User: The target is a bacterial carrier domain-containing protein.

Target sequence: MTDEDIRSVLRDELGRIAPEIDFDRLDPSVDLREQADLDSMDVLNLLTALHQRLGVDIPESKAAALATVDAVVAYISSRRSGL

Starting nanobody, numbered sequentially along the chain: QVQLQESGGGLVQAGGSLRLSCAASGSIHIIFISGWYRQAPGKEREFVAGIDLVGDTNYADSVKGRFTISRDNAKNTVYLQMNSLKPEDTAVYYCAVRARLRGSRPGGSGSFNLYWGQGTQVTVSS

In silico complex, binder last:
Amino acid sequence: MTDEDIRSVLRDELGRIAPEIDFDRLDPSVDLREQADLDSMDVLNLLTALHQRLGVDIPESKAAALATVDAVVAYISSRRSGL
Amino acid sequence: QVQLQESGGGLVQAGGSLRLSCAASGSIHIIFISGWYRQAPGKEREFVAGIDLVGDTNYADSVKGRFTISRDNAKNTVYLQMNSLKPEDTAVYYCAVRARLRGSRPGGSGSFNLYWGQGTQVTVSS
């Protein structure tokens, strides 16, 4: 699974949670809650959906660190391939 | 541009210790994961150890309990302490980071990728 495959899944799941968001206009280095109208429950739902689709365990302790598109892609990639 | 500079490799007798360092420099915005791979002659490159943004570590089974990864975020440097070395640990050790670089223009996005060092030889004699 490539980084672009991970982004595609993230686009799909974010689109289900917040269909008004244009994923391609998001800055991948900026906190999602700072650039989109998302609350803590939305972020939790997003991470839960990623866990279910990709089989990657996302502990609650990591949720604060997974606040950007970059961070999510890096984490999922590391759990699937080591780095 | 990013550069990874490995150091600390060399020749050591079985049972000995070495400490590898990898300093990351260049136009780095953020490092998400740092780690080490190794490649022995005639073998595929294999994962050794990694450390993520929050400091959580993971290790290959063959090195658990003997190797410890750590980092100094202020220096963008990752370390691999290798204890109880065995001849089977003989390999070229590669530093790797998953990072976002700064863009070349103000406000521009930089590259997001897995970046590699040139490698450092570790030889463990019996």

Reply: All structures and outcomes here are computed, with each effect judged by comparing predicted interfaces rather than by measurement.

User: What does V54->M + F112->R do to the nanobody?

Reply: The pair ranks far below the starting design, which remains the parent. F112 in CDR3 lies against the target's D70, V73 and A74, while V54 in CDR2 only grazes its K62 and A65. The variant has no reliable placement, and neither swap can be blamed separately.

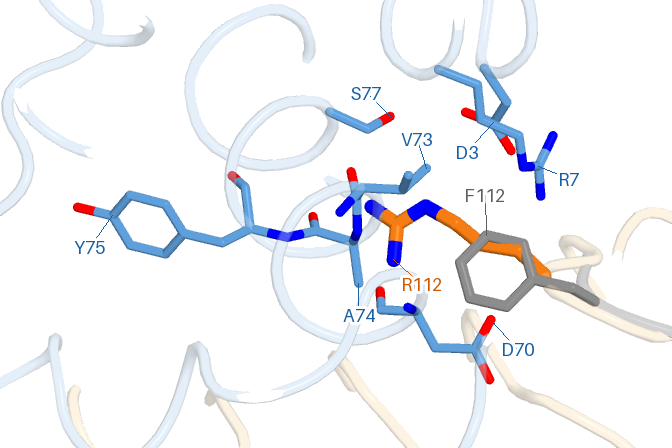
F112->R overlaid on the parent's pose near target D70, V73 and A74, with the old side chain gray, the new one orange and target residues blue. Throughout, dashed lines are the polar contacts of just the one model drawn; some don't hold up in repeat predictions, and the text doesn't count them.

User: What about D56->N in CDR2?

Reply: It scores far below the parent. D56 forms a salt bridge with the target's K62, and with asparagine no dependable complex emerges. The two side chains are similar in shape, so the negative charge is probably what matters.

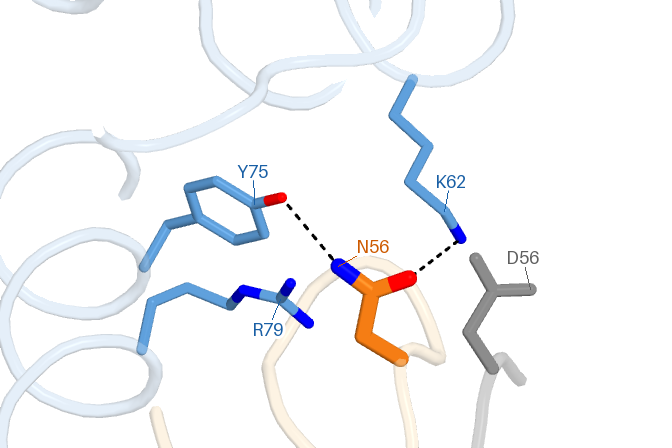
D56->N with target K62, Y75 and R79.

User: And F112->I?

Reply: This is computed to be strongly unfavorable, leaving the binding mode uncertain. Isoleucine is still hydrophobic, but may cover the target's helix at D70, V73 and A74 less well than a flat ring.

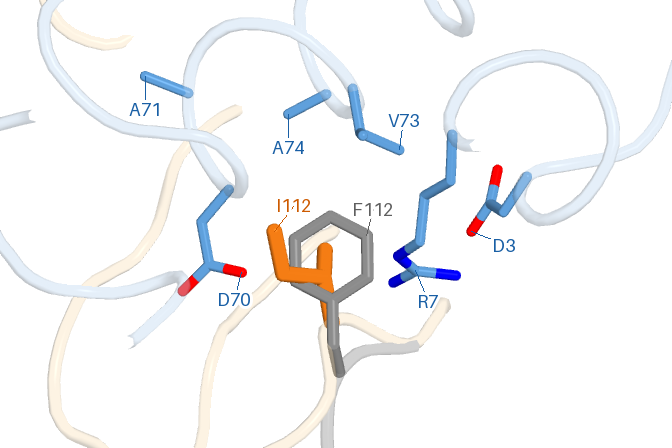
F112->I overlaid on the parent's pose near target D70, V73 and A74.

User: How does A96->F + F112->K fare?

Reply: It ranks much lower, with no trustworthy pose. A96 in CDR3 just brushes the target's L83, so a ring might crowd that spot, while lysine puts a charge by the target's V73 and A74. Either could be responsible.

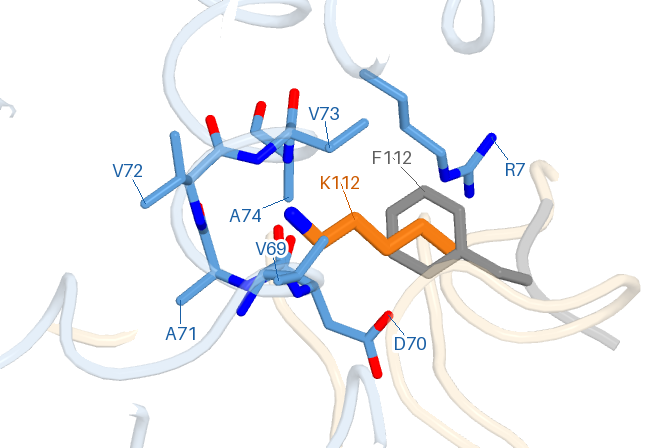
F112->K overlaid on the parent's pose near target D70, V73 and A74.

User: What happens with I33->G in CDR1?

Reply: It scores far above the parent and is carried forward. I33 rests on the target's S78 and L83, whereas glycine hardly reaches L83, and the binder's R98 also loses its packing against target A74. Lost contacts do not explain the gain. Perhaps removing bulk relieves crowding, or glycine lets the loop bend more comfortably.

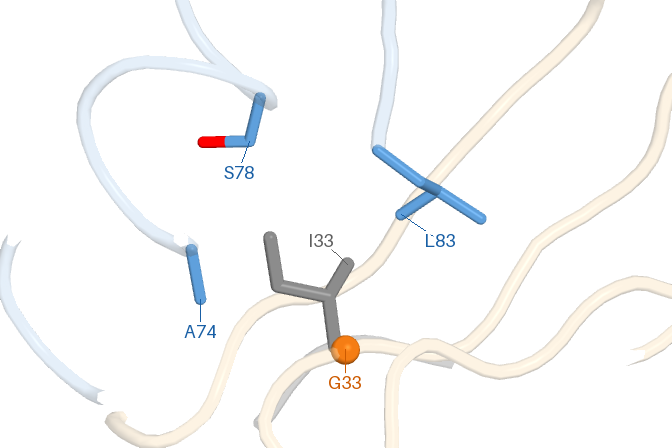
I33->G with target A74, S78 and L83.

User: What about R98->K in CDR3?

Reply: That is expected to hurt badly. R98 makes a salt bridge with the target's D3 and hydrogen bonds to its S77 and L83 backbone. Lysine keeps the charge but yields no convincing complex, suggesting that arginine's branched tip is needed to link these partners.

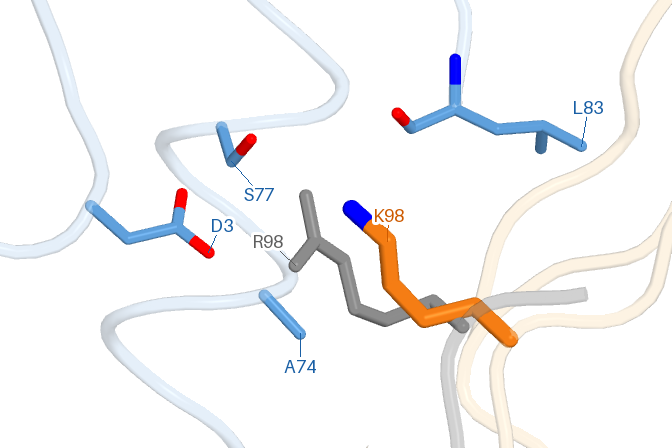
R98->K with target D3, S77 and L83.

User: And F32->A in CDR1?

Reply: It ranks far lower. F32 covers the target's D70, A71 and A74. Alanine keeps only A74 and adds a backbone hydrogen bond to target S78 as the nanobody shifts. New contacts form through the binder's H29 and V54, but its D52 loses a salt bridge to target K62, and its framework Y37 and F47 lose contacts with target S81 and G82. The ring seems to help set the orientation.

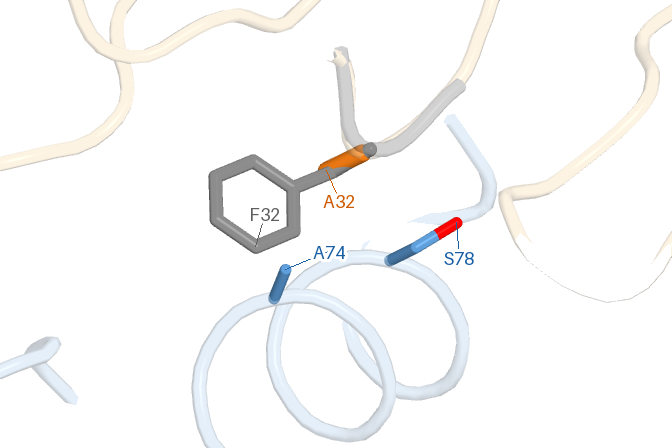
F32->A near target A74 and S78, with the parent overlaid on the new pose.

User: What does F112->R do alone?

Reply: It scores far below the parent and cannot be placed reliably. Although the target's D70 is acidic, a flexible, charged chain appears to be a poor cover for neighboring V73 and A74.

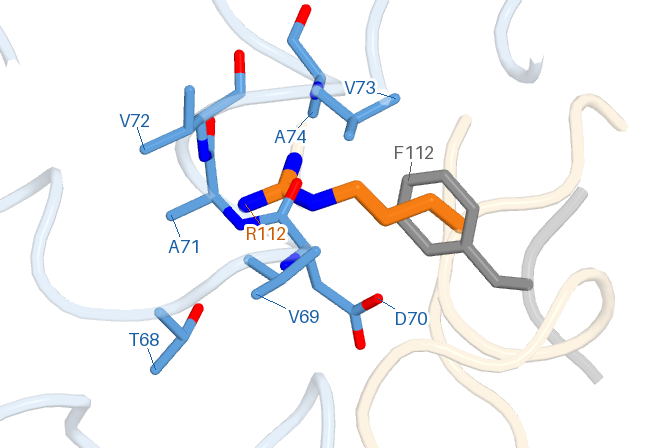
F112->R overlaid on the parent's pose near target D70, V73 and A74.

User: How about R98->I?

Reply: The swap is computed to be very unfavorable, with no settled pose. Isoleucine cannot supply the polar bonds to the target's D3, S77 and L83. Together with lysine's result, this points to a need for both charge and arginine's hydrogen-bonding geometry.

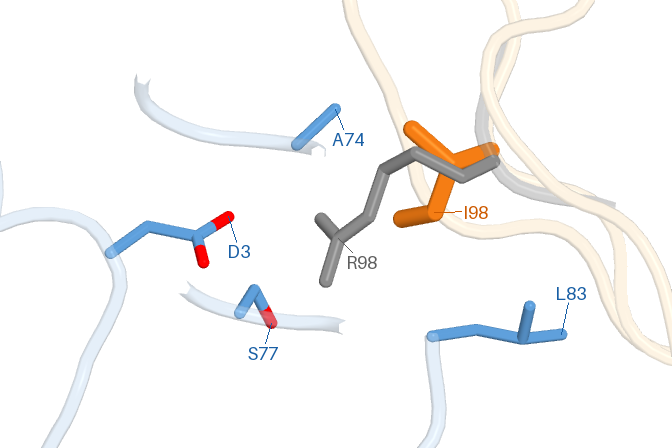
R98->I overlaid on the parent's pose near target D3, S77 and L83.

User: What comes of F32->Y + S109->N?

Reply: The pair ranks higher and becomes the parent. Y32 preserves the ring's contacts with the target's D70, A71 and A74 and adds a hydrogen bond to D70. In CDR3, S109 has no consistent partner, but the longer N109 lies against the target's R7 and hydrogen bonds to it. The binder's R100 also gains contact with target P28. Either swap, or both, could account for the gain.

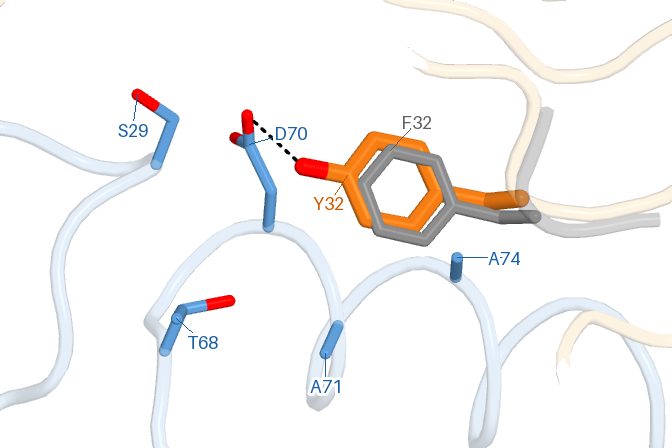
F32->Y with target D70, A71 and A74.

User: And L53->V in CDR2?

Reply: This is expected to help, and it is kept. L53 makes no lasting contact, while V53 nestles against the target's A71 and Y75, and the binder's V54 now reaches target L66. The shorter side chain may let the loop sit closer to this hydrophobic patch.

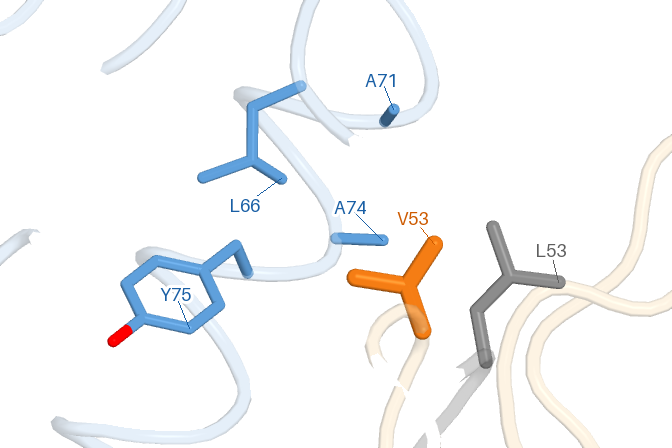
L53->V with target L66, A71 and Y75.

User: What does F112->V give?

Reply: It ranks much lower, and no credible complex is found. Valine is probably too small to replace the ring across the target's D70, V73 and A74.

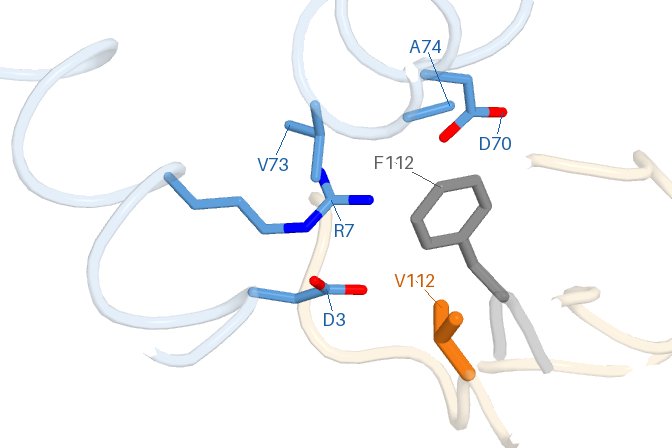
F112->V with target D70, V73 and A74.

User: How about N109->R + F112->I?

Reply: The pair scores below the parent. R109 leaves the target's R7 to lie against its R25 and hydrogen bond to that backbone. I112 retains contact with target D70, V73 and A74, and the binder's R98 gains packing on target A74 and L83. Isoleucine can evidently sit here in this background, but the cost cannot be divided between the swaps.

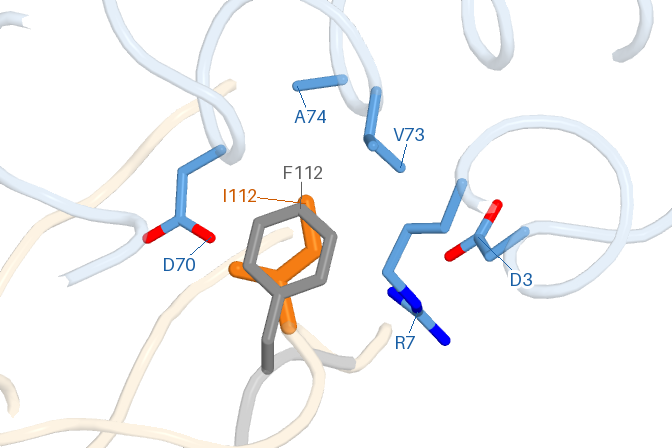
F112->I with target D70, V73 and A74.

User: And F112->H?

Reply: It is computed to be unfavorable, though less so than valine. Histidine keeps the contacts with the target's D70, V73 and A74 and adds a hydrogen bond to the D70 backbone. The binder's R98 gains contact with target A74, while its N109 loses packing against target R7. A flat ring seems to preserve the fit, but this smaller, more polar one may suit the surface less well.

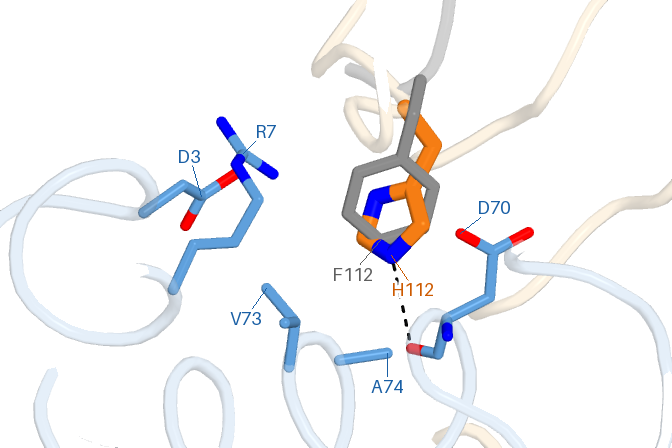
F112->H with target R7, D70, V73 and A74.

User: What is the effect of V54->Q + F112->Y?

Reply: It is expected to hurt severely, and the pose becomes uncertain. V54 in the parent touches the target's K62, L66 and Y75, a largely hydrophobic setting that may disfavor glutamine. Tyrosine's hydroxyl might also fit poorly near target V73, but the pair does not isolate either effect.

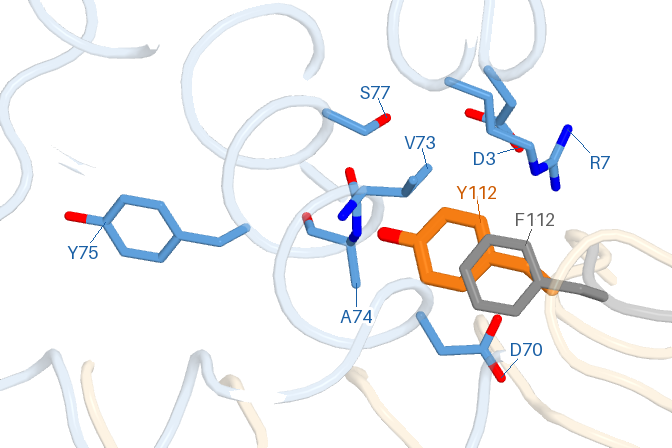
F112->Y overlaid on the parent's pose near target D70, V73 and A74.

User: What about F112->S?

Reply: It scores far below the parent. Serine gives up the target's D70, V73 and A74 and only skims its D3. The nanobody shifts, so its Y32 leaves target D70 and A71 for a hydrogen bond to D3, while its H29 and I30 move onto D70. This suggests that the ring at 112 also holds CDR1 in position.

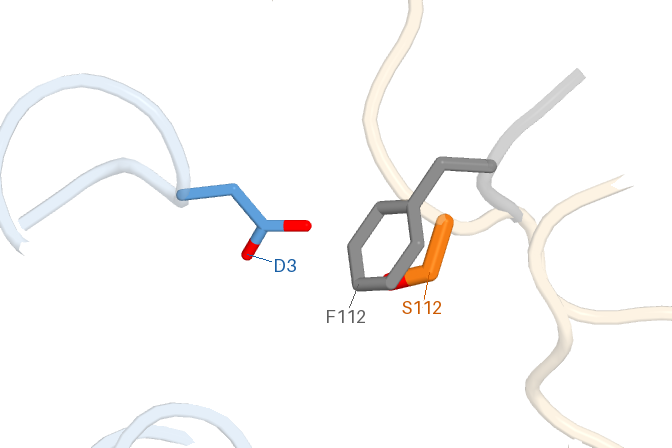
F112->S near target D3, with the parent overlaid on the new pose.

User: And G35->F in CDR1?

Reply: It ranks lower. G35 scarcely meets the target's L83, whereas F35 presses on S78 and L83, and the binder's F47 gains contact with L83 too. However, the binder's Y37 and R98 lose hydrogen bonds to the backbones of target S81 and L83 respectively, and its L114 loses contact with L83. The ring probably displaces the target's tail from these partners.

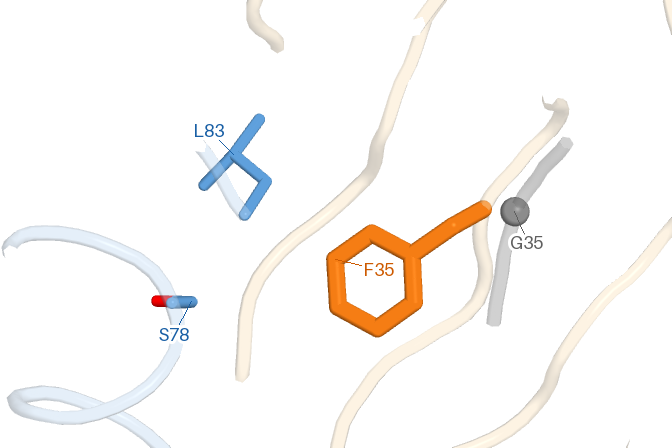
G35->F with target S78 and L83.

User: Which design comes out best, and what does this target want?

Reply: The round 11 design, carrying F32->Y + I33->G + L53->V + S109->N, ranks far above the start and has a confidently predicted interface.

Its sequence is: QVQLQESGGGLVQAGGSLRLSCAASGSIHIIYGSGWYRQAPGKEREFVAGIDVVGDTNYADSVKGRFTISRDNAKNTVYLQMNSLKPEDTAVYYCAVRARLRGSRPGGNGSFNLYWGQGTQVTVSS

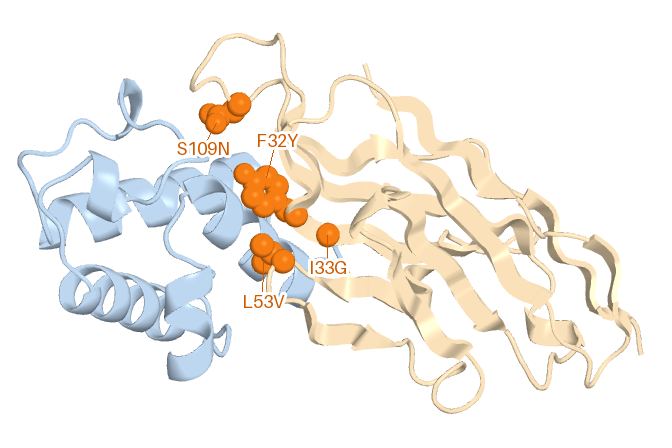
The whole final complex, with the target pale blue, the binder pale orange and side chains that differ from the start as orange spheres.

The predictions favor aromatic rings at binder positions 32 and 112, covering the target's helix from D70 to A74. Phenylalanine leads at 112, where every variant carrying a replacement ranks lower. Y32 and N109 are favored as a pair, adding hydrogen bonds to target D70 and R7.

Around this core, they favor arginine at binder position 98 for target D3, S77 and L83, and aspartate at 56 for target K62 and R79. The binder's D52 and R100 add salt bridges to target R79 and D70, though neither is varied. Compact, hydrophobic valine at binder position 53 suits target A71 and Y75, with V54 beside it on L66 and Y75.

Glycine is preferred at binder positions 33 and 35, apparently leaving room for the target's tail to meet the binder's Y37, F47, R98 and L114. The predictions argue against bulk near that tail, shrinking either ring, putting a charge at 112, neutralizing D56 or replacing R98, even with lysine.